# Fitting an antibody to adenosylmethionine decarboxylase

A glycine sits partway along a helix of adenosylmethionine decarboxylase from Actinomycetes, leaving the backbone there unshielded by a side chain. That helix, a second helix, an acidic loop and nearby strands form the site for an antibody Fv. All structures and outcomes here are computed predictions rather than measurements, and real binding may differ.

Target: MIHAVYDMTGCDLATLSGEQLMAAMRDTALLLGCTIRTQLIEPFQPHGATCVLVLAESHILVSTWPESGLAHLDVFTCRADVDPDEAIGPLLAALGGQVRNAQRVPRLAPE

Starting Fv: VH: QVQLVQSGAEVKKPGASVKVSCKAFGYTFTNHAIHWVRQAPGQGLEWVGWIYPGNGETNYAQKFQGRVTMTRDTSISTAYMELSRLRSDDTAVYYCARRSLDPGLRLIWGQGTMVTVSS VL: DIQMTQSPSSVSASVGDRVTIACRASESINYNLNWYQQRPGKAPQLLIYAATYLASGVPSRFSGSGSGTDFTLTINSLQPEDFATYYCQQSFSYPRTFGGGTKLEIK

Computed backbone of the complex, before any changes:
């Protein structure tokens, strides 16, 4: 299992709708080869949102802070043979900005 | 700026081994996989495998399993690909590559390393 | 392994022409298809990822389409700098596999 996290700054979030962001998240899920189960857009007060895409045995999360141009990306995939950096292109294109941090989080695999 | 710099060209005899290096600059080396791709003269591209430098985990194309070894030295941000029991059809340019994480996603390739296998 | 069949193997065209290149996968790869441009003596450069997304800095005369097993790269209004070899590559499973290439020659 691979769990990758990314911090993005300088994002162009003023014109990005939750539906546009979710479309990019769904494209990333397709690139990961994951089955989509459900999705959720949960707005923050006063600005920004957390978008959740629930996949079979995995997930994608994105949280945005438009006033800071900040986004947090969380990609968890059950496909150990897929590099998540290969799948997040649609998300990077939708958010703009630049990645300041990227790392893989160690996770114990189910048996 | 992200950059991959490879070792120089090599000439080898059949049966020998070659070890190509790929030095990374401008990012945290341990956080991203390095892919290796080769191209024989006048031929198409062929994926060899990848290494994740953070833990040394590798994934090789089955065609190369048993002949290729990918390693890294995190102290000098360098990945290595070693190919053993060389044959004339291993003559190729060997590239290392990584995904750019800038918007619009580009690949970052090393400059390539020509390996020539001849008797 | 997933086989990628690319056609034609070469094409001659004039500046301003529209060129299409086909790529077929031996099994469904959803949208996991990349297109690369390679100039002589240079490393390949990504043109299209996820079948339809333009890579950064790629002119809008390039476009990609398709899903599943059949994909197309289109170059509208061919320019002299487009003289190169084009490769498709599936990113659905390992090993990553490439098409045989299409050499585009300008008349």
């Amino acid at each position: 299992m691979i769990h990758a996290v990314y911090d993005m700054t300088g994002c162009d979030l003023a014109t990005l709708s939750g539906e546009q962001l979710m479309a990019a998240m769904r494209d990333t899920a397709l690139l990961l080869g994951c089955t989509i189960r459900t999705q959720l857009i949960e707005p923050f007060q006063p600005h920004g949102a957390t978008c959740v895409l629930v996949l079979a045995e995995s997930h994608i999360l994105v949280s945005t802070w438009p006033e800071s141009g900040l986004a947090h990306l969380d990609v968890f995939t059950c496909r150990a043979d897929v590099d998540p950096d290969e799948a997040i292109g649609p998300l990077l294109a939708a958010l703009g900005g630049q990645v300041r941090n990227a790392q893989r989080v160690p996770r114990l695999a189910p048996e | 700026q992200v950059q991959l710099v490879q070792s120089g060209a090599e000439v080898k005899k059949p049966g020998a081994s070659v070890k190509v290096s790929c030095k990374a600059f401008g990012y945290t080396f341990t956080n991203h996989a390095i892919h290796w791709v080769r191209q024989a003269p006048g031929q198409g591209l062929e994926w060899v495998g990848w290494i994740y430098p953070g833990n040394g985990e590798t994934n090789y194309a089955q065609k190369f399993q048993g002949r290729v070894t990918m390693t890294r030295d995190t102290s000098i941000s360098t990945a290595y690909m070693e190919l053993s029991r060389l044959r004339s059809d291993d003559t190729a340019v060997y590239y290392c590559a990584r995904r750019s994480l800038d918007p619009g996603l580009r690949l970052i390739w090393g400059q390539g390393t020509m390996v020539t296998v001849s008797s | 392994d997933i086989q990628m069949t690319q056609s034609p193997s070469s094409v001659s065209a004039s500046v301003g022409d529209r060129v299409t290149i086909a790529c077929r996968a031996s099994e469904s790869i959803n949208y996991n298809l990349n297109w690369y441009q390679q100039r002589p003596g240079k490393a390949p450069q990504l043109l299209i990822y996820a079948a339809t997304y333009l890579a950064s800095g790629v002119p809008s005369r390039f476009s990609g389409s398709g899903s599943g097993t059949d994909f197309t790269l289109t170059i509208n209004s061919l320019q002299p700098e487009d003289f190169a070899t084009y490769y498709c590559q599936q990113s659905f499973s390992y090993p990553r596999t490439f098409g045989g290439g299409t050499k585009l020659e300008i008349k």

H: and L: mark the antibody's heavy and light chains, and unprefixed residues belong to the target. Numbering is sequential along each chain. Each round alters the parent sequence, meaning the best design so far.

## The central helix and nearby strands

Q: Round 1 makes L:Tyr49Leu. This framework tyrosine rests against Gly89 and hydrogen-bonds to its backbone. Is the variant predicted to bind less well than the parent sequence?

A: Yes, far less well. No reliable pose emerges. Leucine has neither a hydroxyl nor a flat ring, and both probably suit this exposed stretch of backbone.

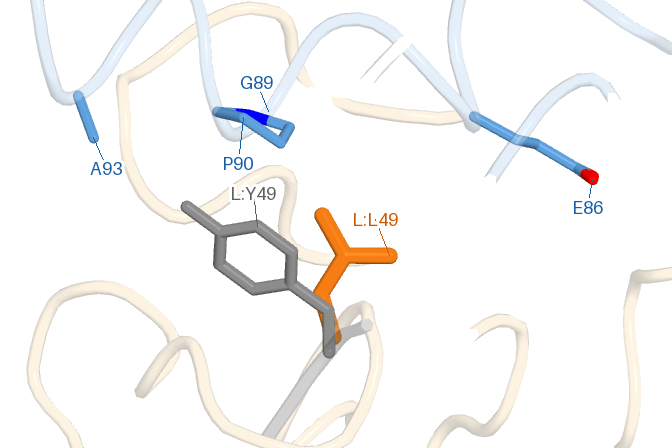
L:Tyr49Leu beside Glu86, Gly89, Pro90 and Ala93, with the old side chain gray, the new one orange and target residues blue. These views use one predicted model apiece and draw its polar contacts as dashes; some don't hold up in repeat predictions, and the text doesn't count them.

Q: Round 2 makes H:Tyr52Trp, enlarging a ring that lies against Arg104. Should this strengthen or weaken the modelled complex?

A: It does neither, and the parent sequence stays. Tryptophan also lies against Arg104, suggesting that either ring serves. Elsewhere, H:Trp50 meets Asp81 and the L:Phe92 backbone loses its hydrogen bond to Arg79.

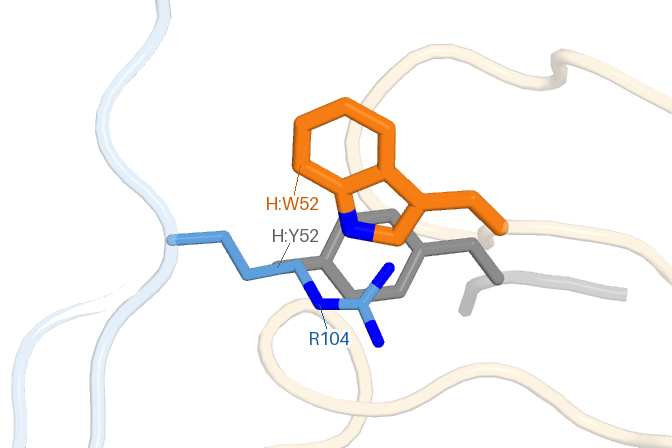
H:Tyr52Trp next to Arg104.

Q: Round 3 makes H:Leu101Ile. The leucine nestles among Tyr6, Asp85, Ile88, Leu92 and Val99. In the model, does the complex tighten or loosen?

A: It loosens greatly, and the binder cannot be placed with confidence. Isoleucine is just as large and hydrophobic but branches closer to the backbone, so this pocket probably selects for shape.

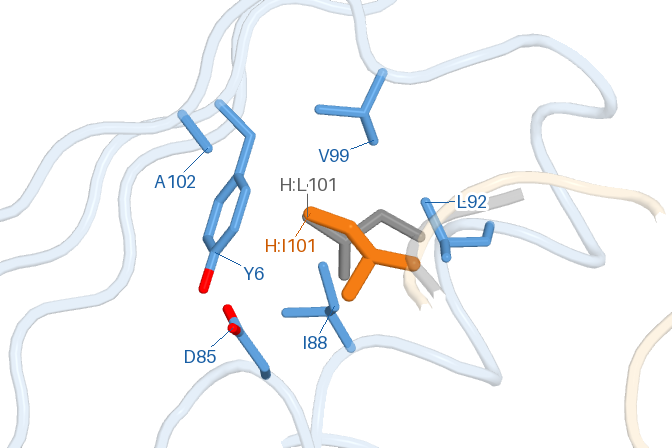
H:Leu101Ile among Tyr6, Asp85, Ile88, Leu92, Val99 and Ala102.

Q: Round 4 makes H:Arg99Tyr, where arginine lies across Asp85 and Glu86. True or false: predicted binding changes very little.

A: False; it improves greatly, and the variant becomes the parent sequence. Tyrosine keeps that packing and hydrogen-bonds to Glu86. Arginine formed no salt bridge despite its acidic neighbours, so a rigid ring with a polar tip may use the space better. H:Trp50 also meets Asp81, and H:Asp102 meets Gln98.

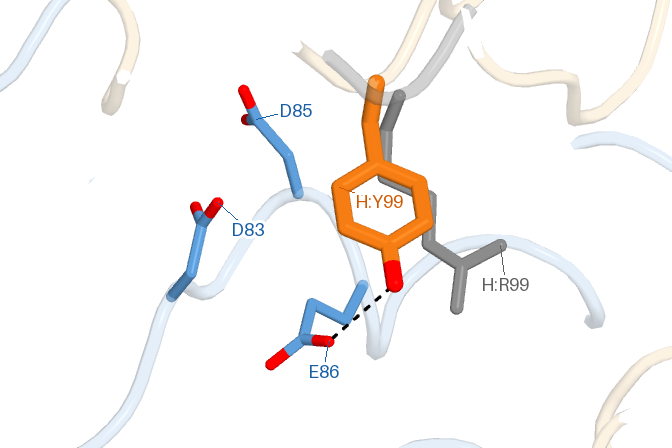
H:Arg99Tyr with Asp83, Asp85 and Glu86.

Q: Round 5 makes H:Tyr99His, replacing the ring that covers Asp85 and bonds to Glu86. Is this variant expected to bind less well?

A: Yes, far less well. Histidine still touches both acids but loses the hydrogen bond. A ring alone seems insufficient without the reach of tyrosine's hydroxyl.

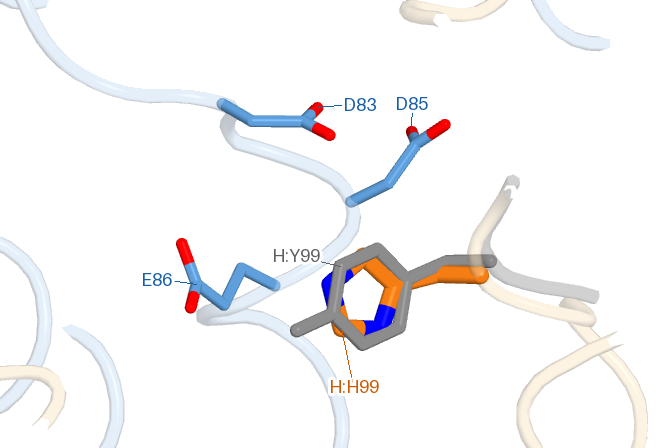
H:Tyr99His with Asp83, Asp85 and Glu86.

## The helix faces and acidic loop

Q: Round 6 pairs H:Ala33Glu with H:Leu105Tyr. The alanine grazes Asp83 and Arg104, while the leucine rests on Gly89 and Leu92. Does the pair strengthen or weaken the predicted complex?

A: It weakens it severely, leaving no dependable pose. Glutamate might repel Asp83, or tyrosine might crowd the helix, but neither substitution can be blamed separately.

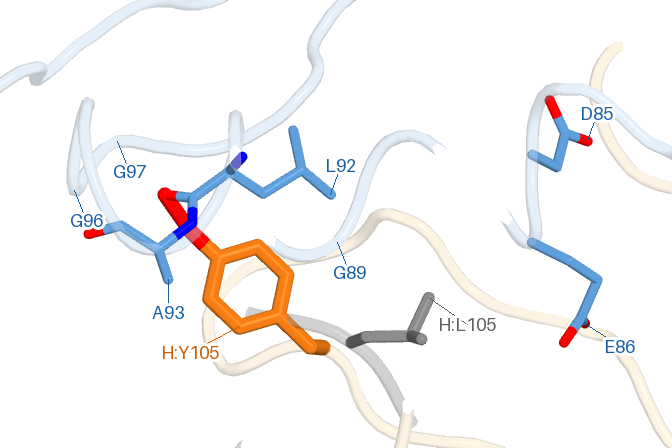
H:Leu105Tyr near Glu86, Gly89, Leu92 and Ala93.

Q: Round 7 makes H:Asn59Asp at a residue that only brushes Asp81. Does the modelled complex tighten or loosen?

A: It loosens sharply. The new carboxylate sits close to Asp81. Since the side chain's shape hardly changes, repulsion between like charges is the likely cause.

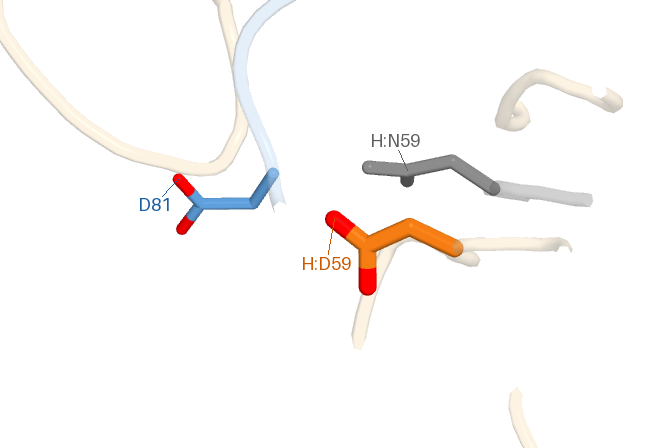
H:Asn59Asp next to Asp81.

Q: Round 8 makes L:Tyr53Glu. The tyrosine hydrogen-bonds to Asp27 and covers Pro90 and Ala93. True or false: computed binding changes very little.

A: False; it deteriorates greatly. The pose is uncertain, but glutamate plausibly covers those nonpolar residues poorly while bringing negative charge toward Asp27.

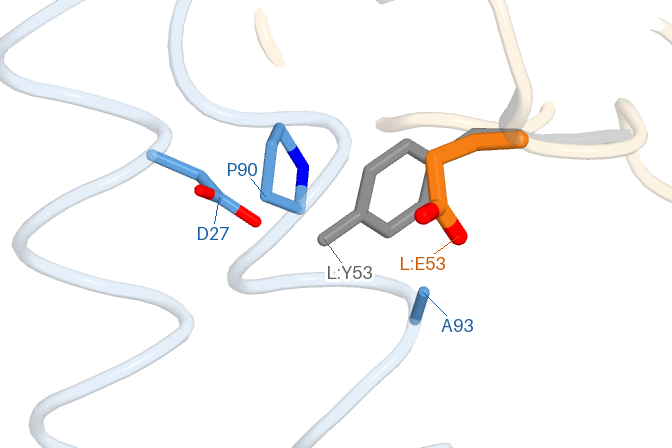
L:Tyr53Glu laid onto the parent's pose, with Asp27, Pro90 and Ala93.

Q: Round 9 makes H:Leu105Arg, replacing the leucine on Gly89 and Leu92. Is the variant predicted to bind less well than the parent sequence?

A: Yes, by a wide margin. Arginine keeps Gly89 but loses Leu92, and light-chain hydrogen bonds to Glu86 rearrange. A compact nonpolar side chain probably suits this patch better than a long charged one.

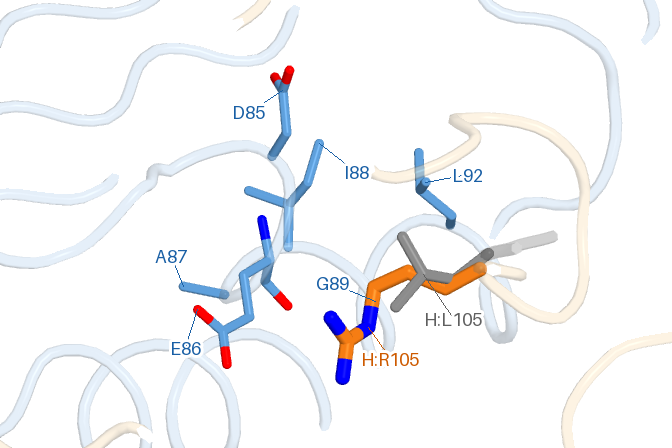
H:Leu105Arg near Asp85, Glu86, Ile88, Gly89 and Leu92.

Q: Round 10 combines H:Glu57Asp and L:Phe92Arg. The glutamate has no lasting target contact, and the phenylalanine skims Arg79. Is the complex expected to strengthen or weaken?

A: It strengthens, and both substitutions enter the parent sequence. H:Asp57 still lacks a stable contact, and L:Arg92 only grazes Leu30, Gly33 and Arg79, which explains little. The benefit may be indirect, as H:His35 now presses on Asp83 and H:Trp50 bonds to the Asp81 backbone. Neither substitution can take sole credit.

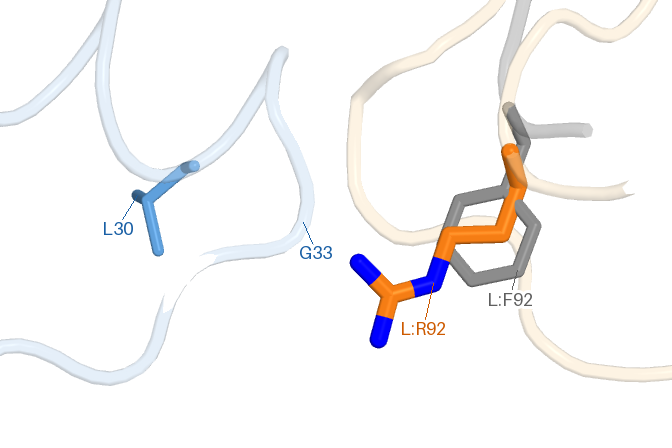
L:Phe92Arg near Leu30 and Gly33.

## Around the rim and into the pocket

Q: Round 11 combines H:Asp102Asn and L:Asn32Leu. The aspartate touches Gln98, while the light-chain asparagine touches Leu31 and hydrogen-bonds to its backbone. In the model, does the complex tighten or loosen?

A: Neither, so the pair is set aside. H:Asn102 adds a hydrogen bond to the Val99 backbone, while L:Leu32 gives up its hydrogen bond and lies against Leu30 and Leu31. A gain and a loss may cancel, or both substitutions may be neutral.

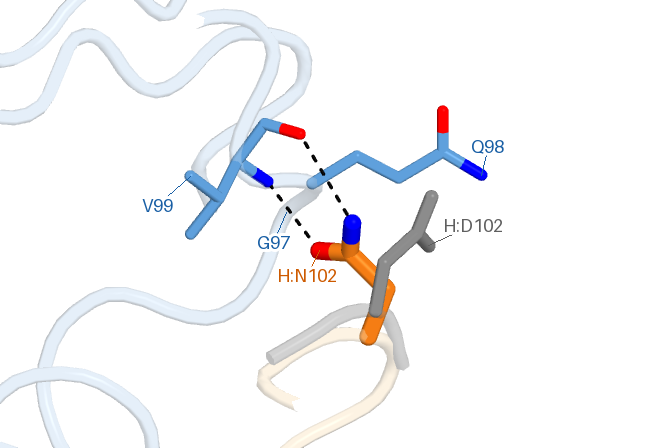
H:Asp102Asn beside Gly97, Gln98 and Val99.

Q: Round 12 makes L:Arg96Ser. In this parent sequence, the arginine lightly touches Val82 and Glu86. True or false: predicted binding changes very little.

A: False; it deteriorates. Serine makes no lasting contact, although H:Leu105 and L:Asn34 now engage Glu86. Positive charge near this acidic stretch may help even without close packing.

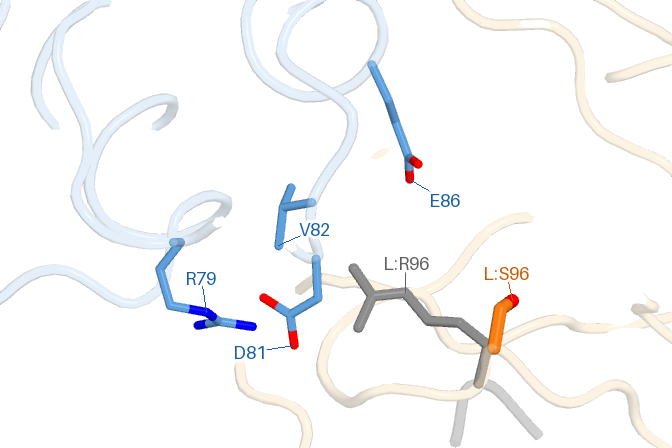
L:Arg96Ser with Arg79, Asp81, Val82 and Glu86.

Q: Round 13 makes L:Tyr49Asp. The tyrosine now covers Gly89 and Pro90 and still bonds to the Gly89 backbone. Is the variant expected to bind less well?

A: Yes, far less well, with no trustworthy pose. Aspartate fares like leucine in round 1, suggesting that neither polarity nor hydrophobicity replaces tyrosine's shape and reach.

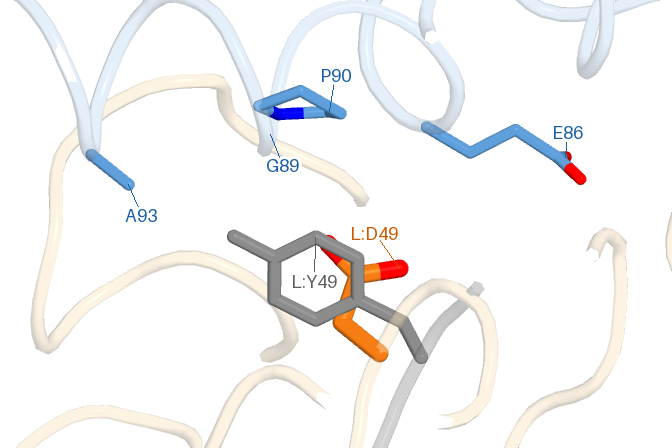
L:Tyr49Asp laid onto the parent's pose, with Glu86, Gly89, Pro90 and Ala93.

Q: Round 14 pairs H:Leu101Tyr with L:Arg96Tyr. The leucine fills the pocket around Tyr6, Ile88 and Leu92, and the arginine brushes Val82 and Glu86. Does the computed complex strengthen or weaken?

A: It weakens greatly. H:Tyr101 touches the same residues as leucine, and L:Tyr96 bonds to the Asp83 backbone, but the H:His35 and H:Trp50 contacts gained in round 10 disappear. Pocket crowding, lost positive charge or both could be responsible.

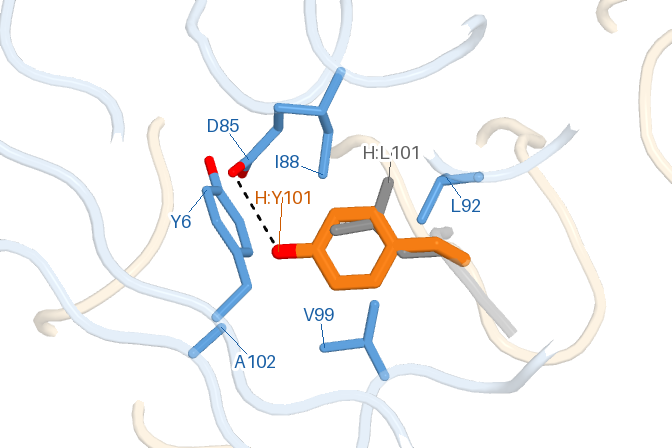
H:Leu101Tyr among Tyr6, Asp85, Ile88, Leu92, Val99 and Ala102.

Q: Round 15 makes L:Asn32Trp, replacing the amide that touches Leu31 and bonds to its backbone. Does the modelled complex tighten or loosen?

A: It loosens. Tryptophan lies against Leu30 and Leu31 without the hydrogen bond. Leucine makes the same trade in round 11 at no net cost, so either bulk matters here or the partner substitution compensates there.

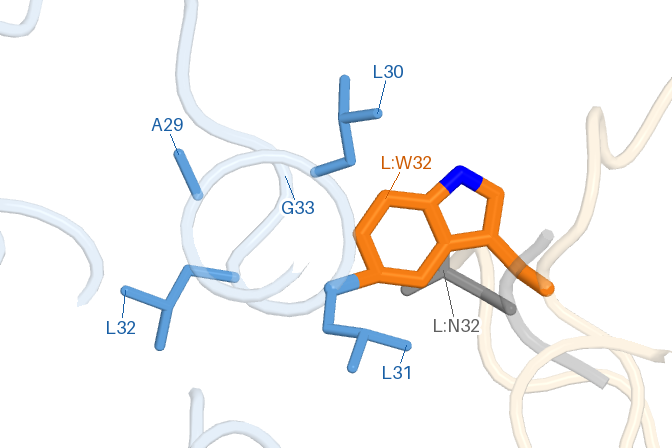
L:Asn32Trp beside target residues Ala29 through Gly33.

Q: Round 16 makes H:Asp102Gly, removing a side chain that rests on Gln98. True or false: predicted binding changes very little.

A: False; it improves, and glycine joins the parent sequence. It only skims Leu92, Gly97 and Gln98, but the neighbouring H:Leu101 backbone now hydrogen-bonds to Gln98 and the Val99 backbone, and H:Pro103 meets Gly96. Glycine's flexibility, which asparagine in round 11 cannot match, probably lets the loop settle against the strand.

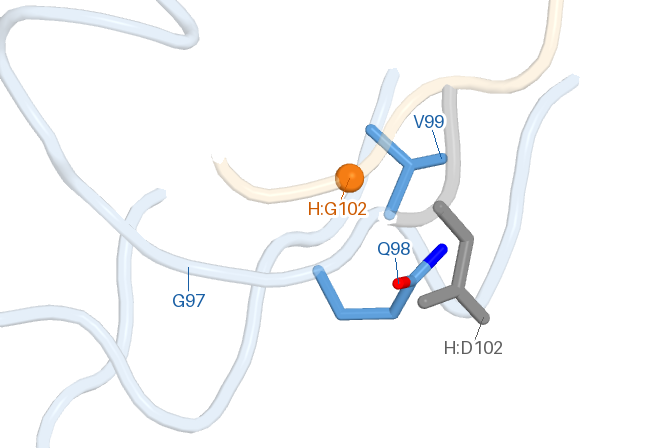
H:Asp102Gly beside Gly97, Gln98 and Val99.

## Beside the acidic patch

Q: Round 17 makes H:Leu107Tyr at a position with no persistent target contact. Is the variant predicted to bind less well than the parent sequence?

A: No, about as well, and leucine stays. Tyrosine grazes Glu86 and the pose shifts. L:Arg92 gains a salt bridge to Asp81, while H:His35 and H:Trp50 lose contacts on the acidic loop, in what appears to be an even exchange.

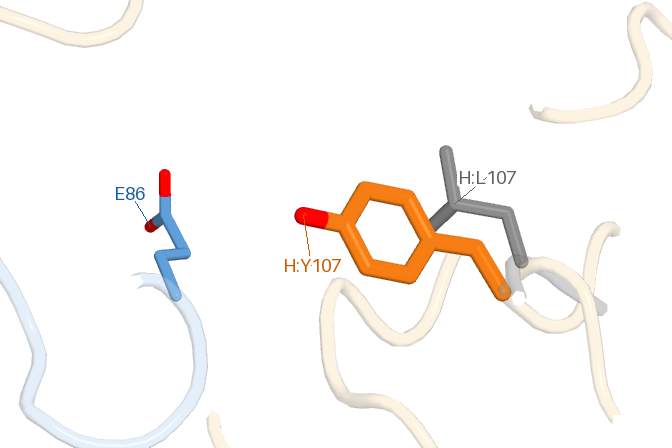
H:Leu107Tyr near Glu86.

Q: Round 18 makes L:Tyr94Gly. The tyrosine lies on Asp81 and Val82 and hydrogen-bonds to the backbones of Asp81 and Asp83. Does the modelled complex strengthen or weaken?

A: It does neither, and the parent sequence is kept. Glycine scarcely reaches Asp81, but L:Asn34 and L:Ser91 now bond to Glu86 and may compensate. A well-connected side chain can still be dispensable.

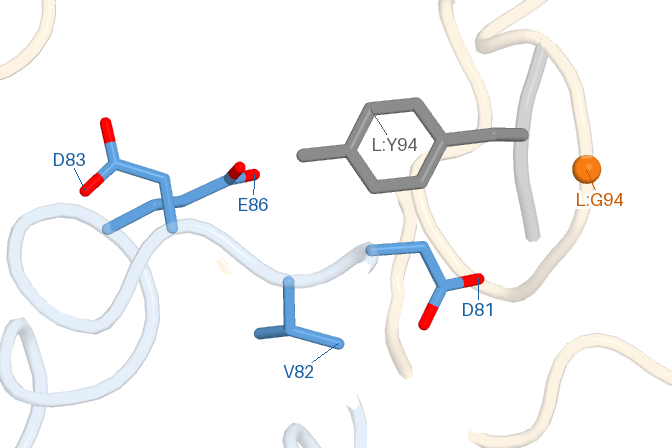
L:Tyr94Gly with Asp81, Val82, Asp83 and Glu86.

## The whole interface

The best design comes from round 16 and carries H:Glu57Asp, H:Arg99Tyr, H:Asp102Gly and L:Phe92Arg. It is predicted to bind far better than the starting Fv, with a confidently modelled interface.

Final Fv: VH: QVQLVQSGAEVKKPGASVKVSCKAFGYTFTNHAIHWVRQAPGQGLEWVGWIYPGNGDTNYAQKFQGRVTMTRDTSISTAYMELSRLRSDDTAVYYCARYSLGPGLRLIWGQGTMVTVSS VL: DIQMTQSPSSVSASVGDRVTIACRASESINYNLNWYQQRPGKAPQLLIYAATYLASGVPSRFSGSGSGTDFTLTINSLQPEDFATYYCQQSRSYPRTFGGGTKLEIK

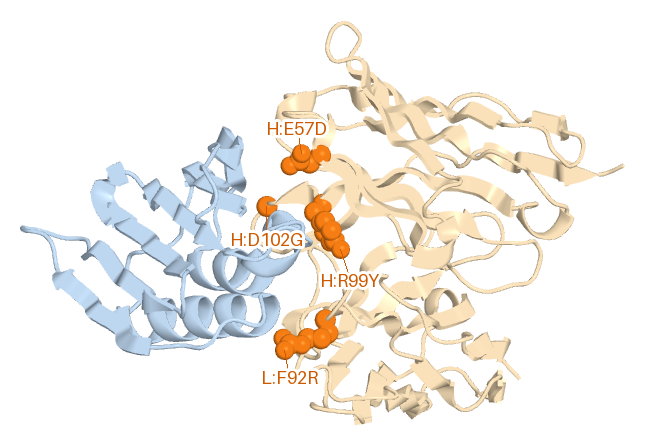
The final complex, with the target pale blue, the binder pale orange and side chains that differ from the start as orange spheres.

The predictions favor leucine at H:101 for the pocket between helix and strands, and tyrosines that combine packing with a hydrogen bond: H:Tyr99 to Glu86, L:Tyr49 to the Gly89 backbone and L:Tyr53 to Asp27. They also favor glycine at H:102, apparently for backbone pairing with Val99, along with nonpolar leucine at H:105 and arginine at L:96 near Glu86. H:Asp57 and L:Arg92 are supported only as a pair, while H:52, H:107 and L:94 tolerate the replacements tried.

The predictions argue against acidic side chains at H:59, L:49 and L:53, a bulky ring at L:32, arginine at H:105, and any of the tested replacements for the anchoring tyrosines or the pocket leucine. Although the site is acidic, positive charge seems to help only in particular places, and elsewhere the model prefers close fit and well-placed hydrogen bonds.